# Fitting a nanobody to the helices and loops of ImmR

A surface that mixes oily side chains, charges and exposed backbone poses a chemical problem: a binder must cover the nonpolar parts without stranding polar groups away from water. The target here was ImmR, a helix-turn-helix transcriptional regulator from Bacteroidota, or possibly one domain of it. All structures and outcomes were computed by prediction, and real binding may differ.

Target sequence: METQALKELGRIIREKREEKGLTQIEVADKAELDRNYIGMVERGERNPSYLSLIKIAKGLNITVDQLIKP

Starting nanobody: QVQLVESGGGSVQAGGSLRLSCAASGSIYIILAMGWFRQAPGKEREGVAALLLVSGRTYYADSVKGRFTVSLDNAKNTVYLQMNSLKPEDTALYYCAALTLSPDRDSTDTEYNYWGQGTQVTVSA

Predicted complex (target, then binder):
């Protein structure tokens, strides 16, 4: 029960990334985050800060609201 | 900095119903999920129900499926647990909890990180 929300957040991030045709490395580079970080977040293995999520959203060229609001 | 306040606990006879409320305040925009947990005397705390704010999906423990319903009032930032067909086995201290984005920096912690004080539910035979 505890990890389901982070897995859903990760699934949403993966969906947005794939819709844009971007690799995890490309998003990490644009977001100025570590290359493995996007993969870890997409798998629900990391709890990002709000600031890190803003960086991910910028790397995807979307708003952070598209990641965390239903 | 999220604060959670539970209410609605009490005593009821088996077969009865109660509705628990959990009002969230503070930095509520970082909440990813809200859940209900319970702990009976001498037992470990267990998950009862969860609502994933990021997707709207709900989850229930097998022991409460079909009897309990979790819902959200966005306008009041309040999550409810409607408990129907209560059994003596449902007697426990019920906690509301929130899983948030990490408050300060990235984290490997995947557990619920904000907790309310708990509200007692007692179901008599």
């Amino acid at each position: 029960m505890e990890t389901q929300a982070l897995k859903e957040l990760g699934r949403i991030i993966r969906e947005k990334r794939e819709e844009k045709g971007l690799t995890q490395i490309e998003v990490a580079d644009k977001a100025e985050l570590d290359r493995n970080y996007i993969g870890m977040v997409e798998r629900g293995e990391r709890n990002p800060s709000y600031l890190s999520l803003i960086k991910i959203a910028k790397g995807l060229n979307i708003t952070v609201d598209q990641l965390i609001k239903p | 900095q999220v604060q959670l306040v539970e209410s609605g606990g009490g005593s009821v006879q088996a077969g009865g119903s109660l509705r628990l409320s959990c009002a969230a305040s503070g930095s509520i925009y970082i909440i990813l999920a809200m859940g209900w947990f319970r702990q009976a005397p001498g037992k470990e705390r267990e998950g009862v129900a969860a609502l994933l704010l990021v997707s709207g999906r709900t989850y229930y423990a097998d022991s409460v499926k079909g009897r309990f319903t979790v819902s959200l009032d966005n306008a009041k930032n309040t999550v409810y647990l409607q408990m129907n067909s209560l059994k003596p086995e449902d007697t426990a201290l019920y906690y509301c909890a929130a899983l948030t984005l990490s408050p300060d920096r990235d984290s490997t912690d995947t557990e619920y990180n904000y907790w309310g004080q708990g509200t007692q539910v007692t179901v008599s035979a």

Residues are numbered sequentially along each chain, not by an antibody scheme. Every swap was made in the binder, and each variant was compared with the baseline, the best design up to that point.

## CDR3 and the rim of the site

E111I replaced a CDR3 glutamate that only grazed the target's Glu2. With this swap, the binder was predicted to bind less strongly. Ile111 found no steady partner. Removing an acid near another acid might have seemed helpful, and the contacts did not explain the loss.

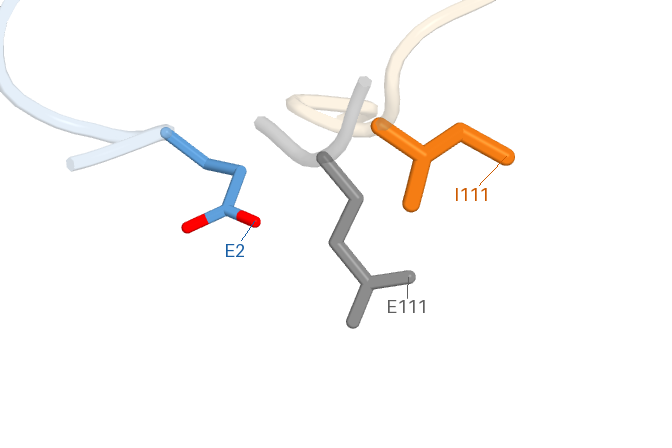
E111I near the target's Glu2, with the old side chain gray, the new one orange and target residues blue. Each close-up shows one of several predicted models, with close polar atoms joined by dashes; the text counts only contacts that most of the models share.

Y59L+D106M changed Tyr59 in CDR2, which rested on the target's Gln4, and Asp106 in CDR3, which hydrogen-bonded to the target's Tyr37, Ser49 and Ser52. The computed outcome was a complex of about the same stability. Leu59 still met Gln4, while Met106 lay against Tyr37 without those hydrogen bonds. Nonpolar packing may have compensated for them.

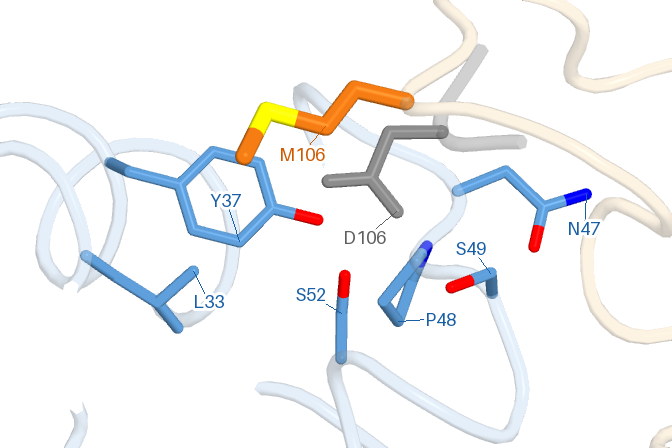
D106M among the target's Tyr37, Pro48, Ser49 and Ser52.

T100A+L101H altered Thr100, whose backbone bonded to the target's Asn47, and Leu101, which lay against the target's Pro48, Tyr50 and Leu53. This variant was expected to roughly keep the baseline's affinity. Ala100 retained the bond, which needed no side chain. His101 left Tyr50 but bonded to Asn47 and the Pro48 backbone, apparently an even trade.

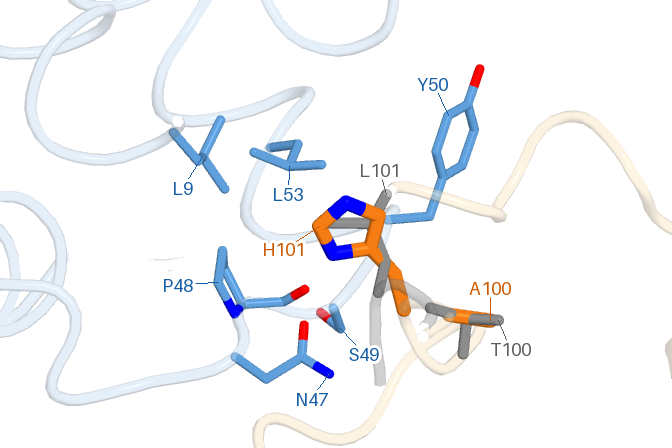
T100A+L101H beside the target's Asn47, Pro48, Tyr50 and Leu53.

## Around the target's N-terminal helix

R57K+T110K replaced Arg57 in CDR2, salt-bridged to the target's Glu8, and Thr110 in CDR3, which touched the target's Thr3 and Leu6. The modeled complex suggested tighter binding, and this became the baseline. Lys57 kept the salt bridge despite lying near the target's Arg11, Lys110 stayed on Leu6, and the binder's Val54 reached the target's Ile68. Lysine offers a flexible hydrocarbon stem with a charged tip, which may have suited this mixed surface, but neither swap was tried alone.

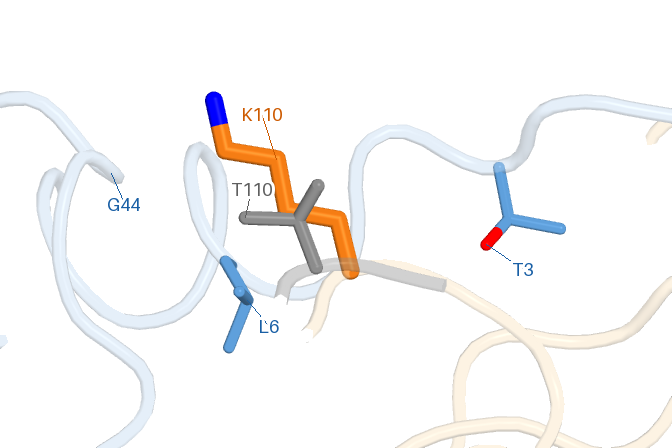
T110K with the target's Thr3, Leu6 and Gly44.

A50H enlarged a CDR2 alanine that scarcely reached the target's Met1. Predicted binding was comparable. His50 settled against Met1, but covering a chain end, which is often mobile, seemed to add little.

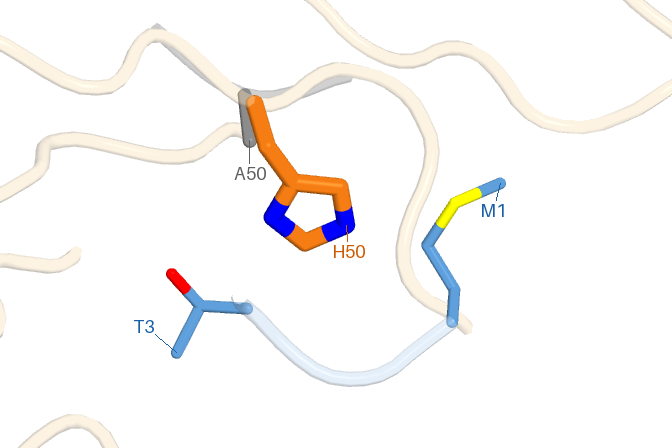
A50H near the target's Met1 and Thr3.

L32Y+Y59R changed Leu32 in CDR1, which sat on the target's Leu9, and Tyr59, now just brushing the target's Met1. So edited, the binder was predicted to bind far less strongly. Tyr32 touched Leu6 and Leu9 and bonded to Asn47 and the Pro48 backbone on the target, while Arg59 bonded to its Gln4. However, the binder's Leu52 and Val54 lost their hold on the target's Ala5 and Ile68, respectively. The larger ring may have displaced its neighbors, though the arginine could also have been responsible.

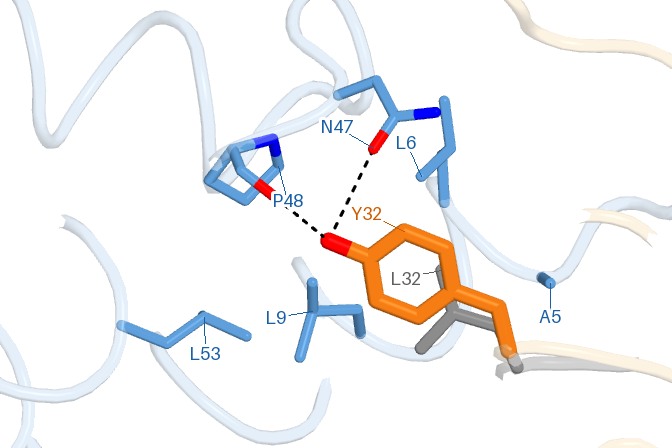
L32Y among the target's Leu6, Leu9, Asn47 and Pro48.

L52V+Y112G trimmed Leu52 in CDR2, which lay on the target's Ala5 and Glu8, and Tyr112 in CDR3, which skimmed the target's Met1 and Thr3. In the model, the pair greatly destabilized the complex. Val52 kept both partners and Gly112 barely met Met1, but other CDR3 residues lost contacts with the target's Leu6, Asn47 and Ser49. Putting flexible glycine in place of a ring may have loosened the loop.

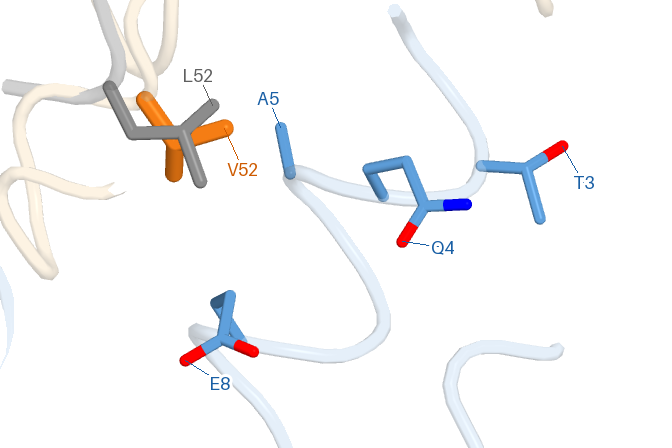
L52V beside the target's Gln4, Ala5 and Glu8.

A50L+V54Y enlarged Ala50, at the fringe of the target's Met1, and Val54, nestled against the target's Glu8, Ile12 and Ile68. The variant was predicted to lose much affinity. Leu50 met the target's Met1 and Gln4, and Tyr54 added its Leu9 and a bond to its Ala5 backbone. Because position 50 had tolerated histidine, crowding at 54 seemed the likelier cause.

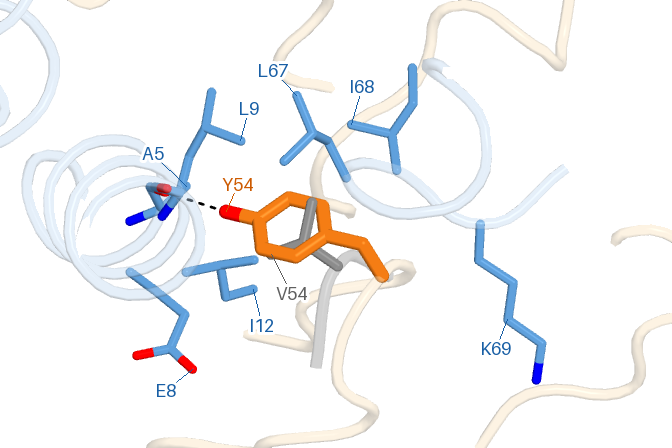
V54Y among the target's Ala5, Glu8, Leu9, Ile12 and Ile68.

Y112D changed only Tyr112, with its faint contacts to the target's Met1 and Thr3. The modeled complex pointed to much looser binding. Asp112 had no steady partner, and the binder's Asp106 lost its bonds to the target's Tyr37 and Ser49. As with glycine here, the damage appeared elsewhere in CDR3, suggesting that the tyrosine supported the loop's shape.

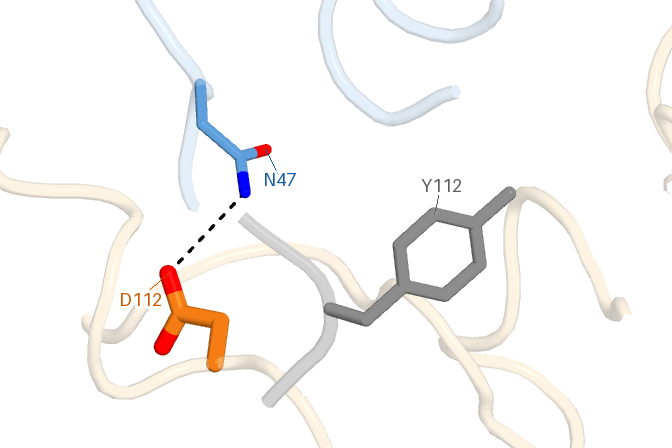
Y112D and the target's Asn47, with the old binder laid onto the new pose.

## Across the three binding loops

D104P+D106S replaced Asp104, which barely met the target's Ser49, and Asp106, with its bonds to the target's Tyr37, Ser49 and Ser52. Binding was predicted to be poorer. Neither new residue held a steady contact, and the binder's Ser107 lost its backbone bond to the target's Asn47. Unlike methionine, serine may have been too short to offer packing at 106, or proline may have bent the loop.

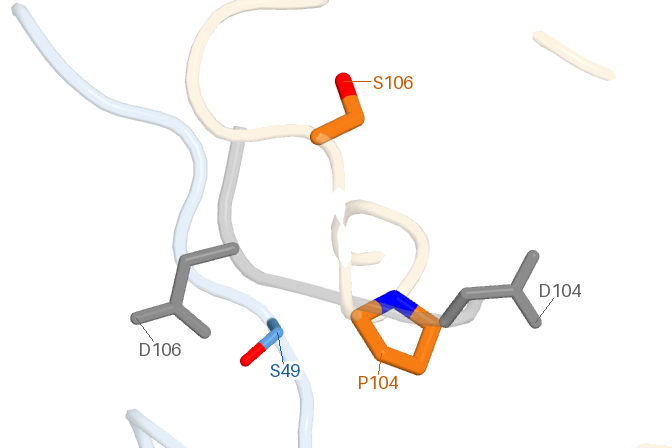
D104P+D106S near the target's Ser49, with the old binder laid onto the new pose.

L52F+T108V changed Leu52, on the target's Ala5 and Glu8, and Thr108, on the target's Arg46. The edited binder was expected to bind less strongly. Phe52 extended to the target's Leu9 and Ile12, and Val108 stayed on Arg46. The contacts gave no clear reason, although a bulky ring or a lost hydroxyl could have carried a cost.

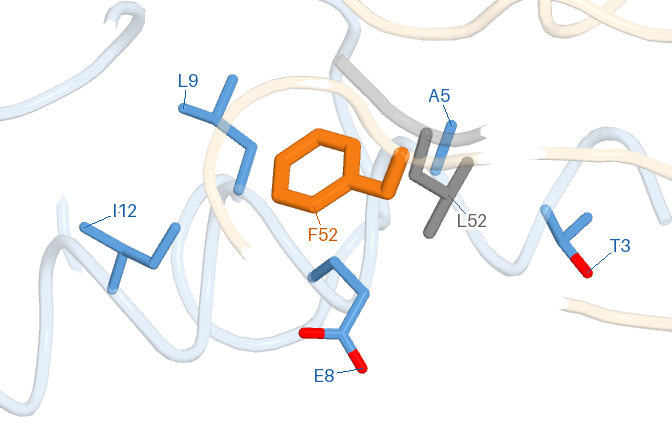
L52F against the target's Ala5, Glu8, Leu9 and Ile12.

I30L+V54A altered Ile30 in CDR1, which touched the target's Tyr50, and Val54, against the target's Glu8, Ile12 and Ile68. The computed outcome was a far more stable complex, which became the baseline. Leu30 kept Tyr50, and Ala54 kept only Ile68. The binder's Leu32 now reached Ile68 too, its Ser55 bonded to Glu8, and its Ser102 moved its backbone bonding from the target's Asn47 and Pro48 to Tyr50. A smaller residue at 54 may have let the loops settle, consistent with the tyrosine result, but Leu30 could share the credit.

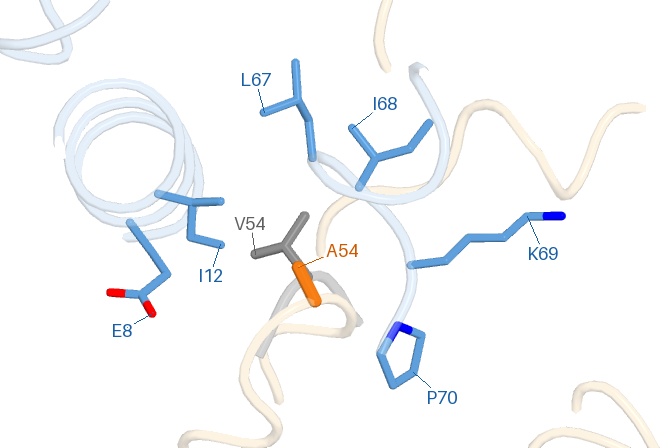
V54A near the target's Glu8, Ile12 and Ile68.

Y29P+K110L replaced Tyr29 in CDR1, resting on the target's Tyr50, and Lys110, on the target's Leu6. This variant was predicted to lose a great deal of affinity. Pro29 left Tyr50 and only grazed the target's Ile68, which the binder's Leu32 released. Leu110 touched the target's Leu6 and Arg46. Losing the aromatic contact and constraining CDR1 were plausible causes, as was removing the lysine's charge.

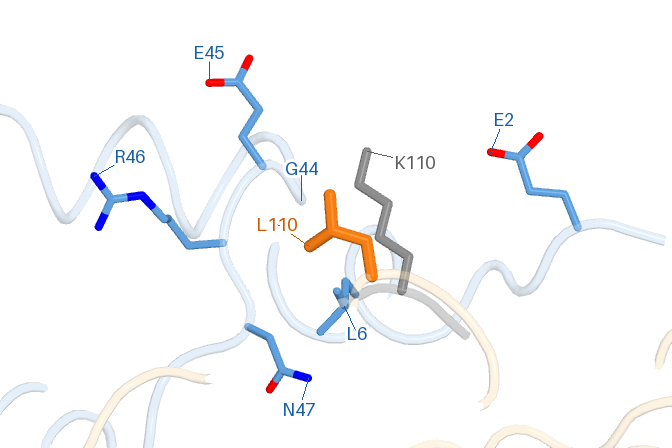
K110L with the target's Glu2, Leu6 and Arg46.

## Along the length of CDR3

P103M changed a proline whose backbone bonded to the backbone of the target's Tyr50 and Leu51. The model suggested essentially unchanged binding. Met103 kept both bonds and added packing on the same residues, so the backbone probably mattered more here than the side chain.

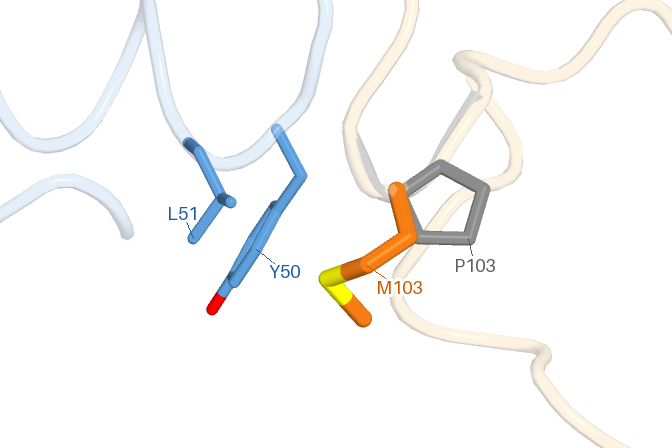
P103M beside the target's Tyr50 and Leu51.

D104S+S107Y replaced Asp104, now against the target's Leu51, and Ser107, backbone-bonded to the target's Asn47. Predicted binding was far poorer. Ser104 still touched Leu51, but Tyr107 barely met Asn47, and the binder's Pro103 and Asp109 lost backbone bonds to the target's Tyr50 and Asn47, respectively. The large ring may have pried the loop away, although Asp104 might also have helped shape it.

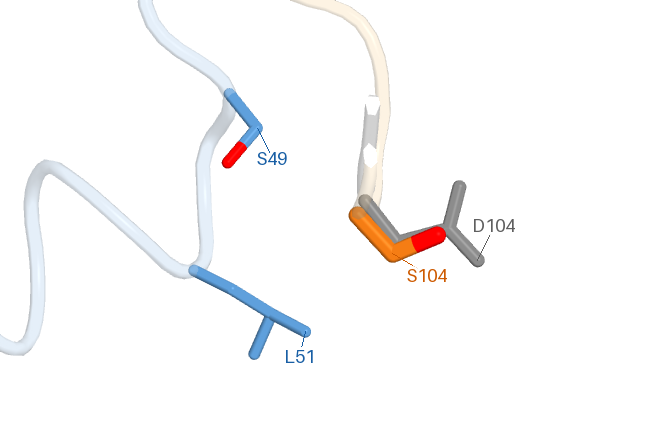
D104S near the target's Ser49 and Leu51.

L99F enlarged a leucine at the base of CDR3 that touched the target's Leu6. With this swap, the binder was predicted to bind more strongly, and it became the baseline. Phe99 covered the target's Thr3, Ala5 and Leu6, and the binder's Leu32 also reached Ala5, though its Thr108 left the target's Arg46. The flat ring probably buried more nonpolar surface at the start of the helix.

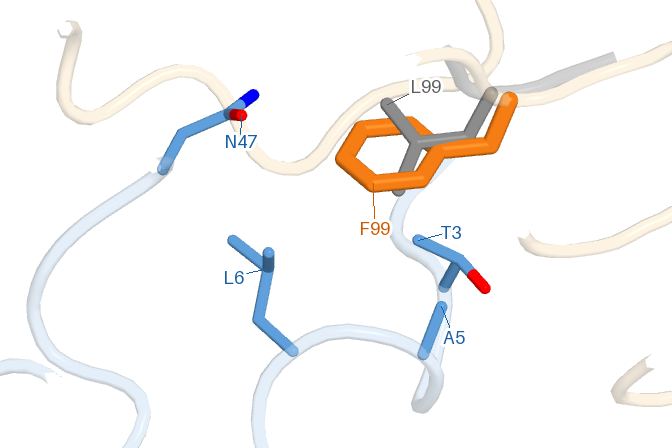
L99F with the target's Thr3, Ala5, Leu6 and Asn47.

## The whole interface

The best design carried I30L+V54A+R57K+L99F+T110K. It was predicted to bind far better than the starting nanobody, with a confidently modeled interface.

Final nanobody: QVQLVESGGGSVQAGGSLRLSCAASGSIYLILAMGWFRQAPGKEREGVAALLLASGKTYYADSVKGRFTVSLDNAKNTVYLQMNSLKPEDTALYYCAAFTLSPDRDSTDKEYNYWGQGTQVTVSA

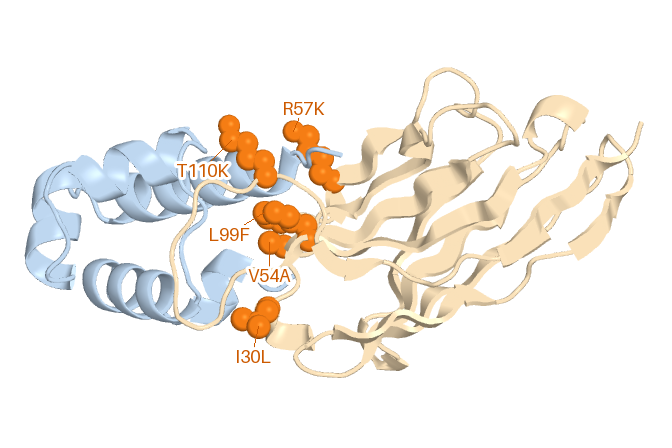
The final complex, with the target pale blue, the binder pale orange and the side chains that differ from the start as orange spheres.

On the target's N-terminal helix, the predictions favored phenylalanine at binder position 99, over Thr3, Ala5 and Leu6, with medium-sized leucines at 32 and 52. Beside the target's Ile68, they favored a small residue at 54. The binder's Ser55 and Lys57 met the target's Glu8, and the lysines at 57 and 110 were favored as a pair.

Around the target's Tyr50, the preferred design placed Tyr29, Leu30 and Leu101. Its CDR3 backbone bonded to the target's Asn47, Tyr50 and Leu51, while its Asp106 engaged the target's Tyr37, Arg46, Ser49 and Ser52, although a variant with methionine there was tolerated. The binder's Glu111 and Tyr112 were worth keeping despite their modest contacts.

The predictions disfavored variants with aromatic rings at binder positions 32, 52, 54 or 107, or prolines at 29 or 104, though each came with a second swap. Overall, they favored bulk only where there seemed to be room for it, and a CDR3 that kept its backbone against the target.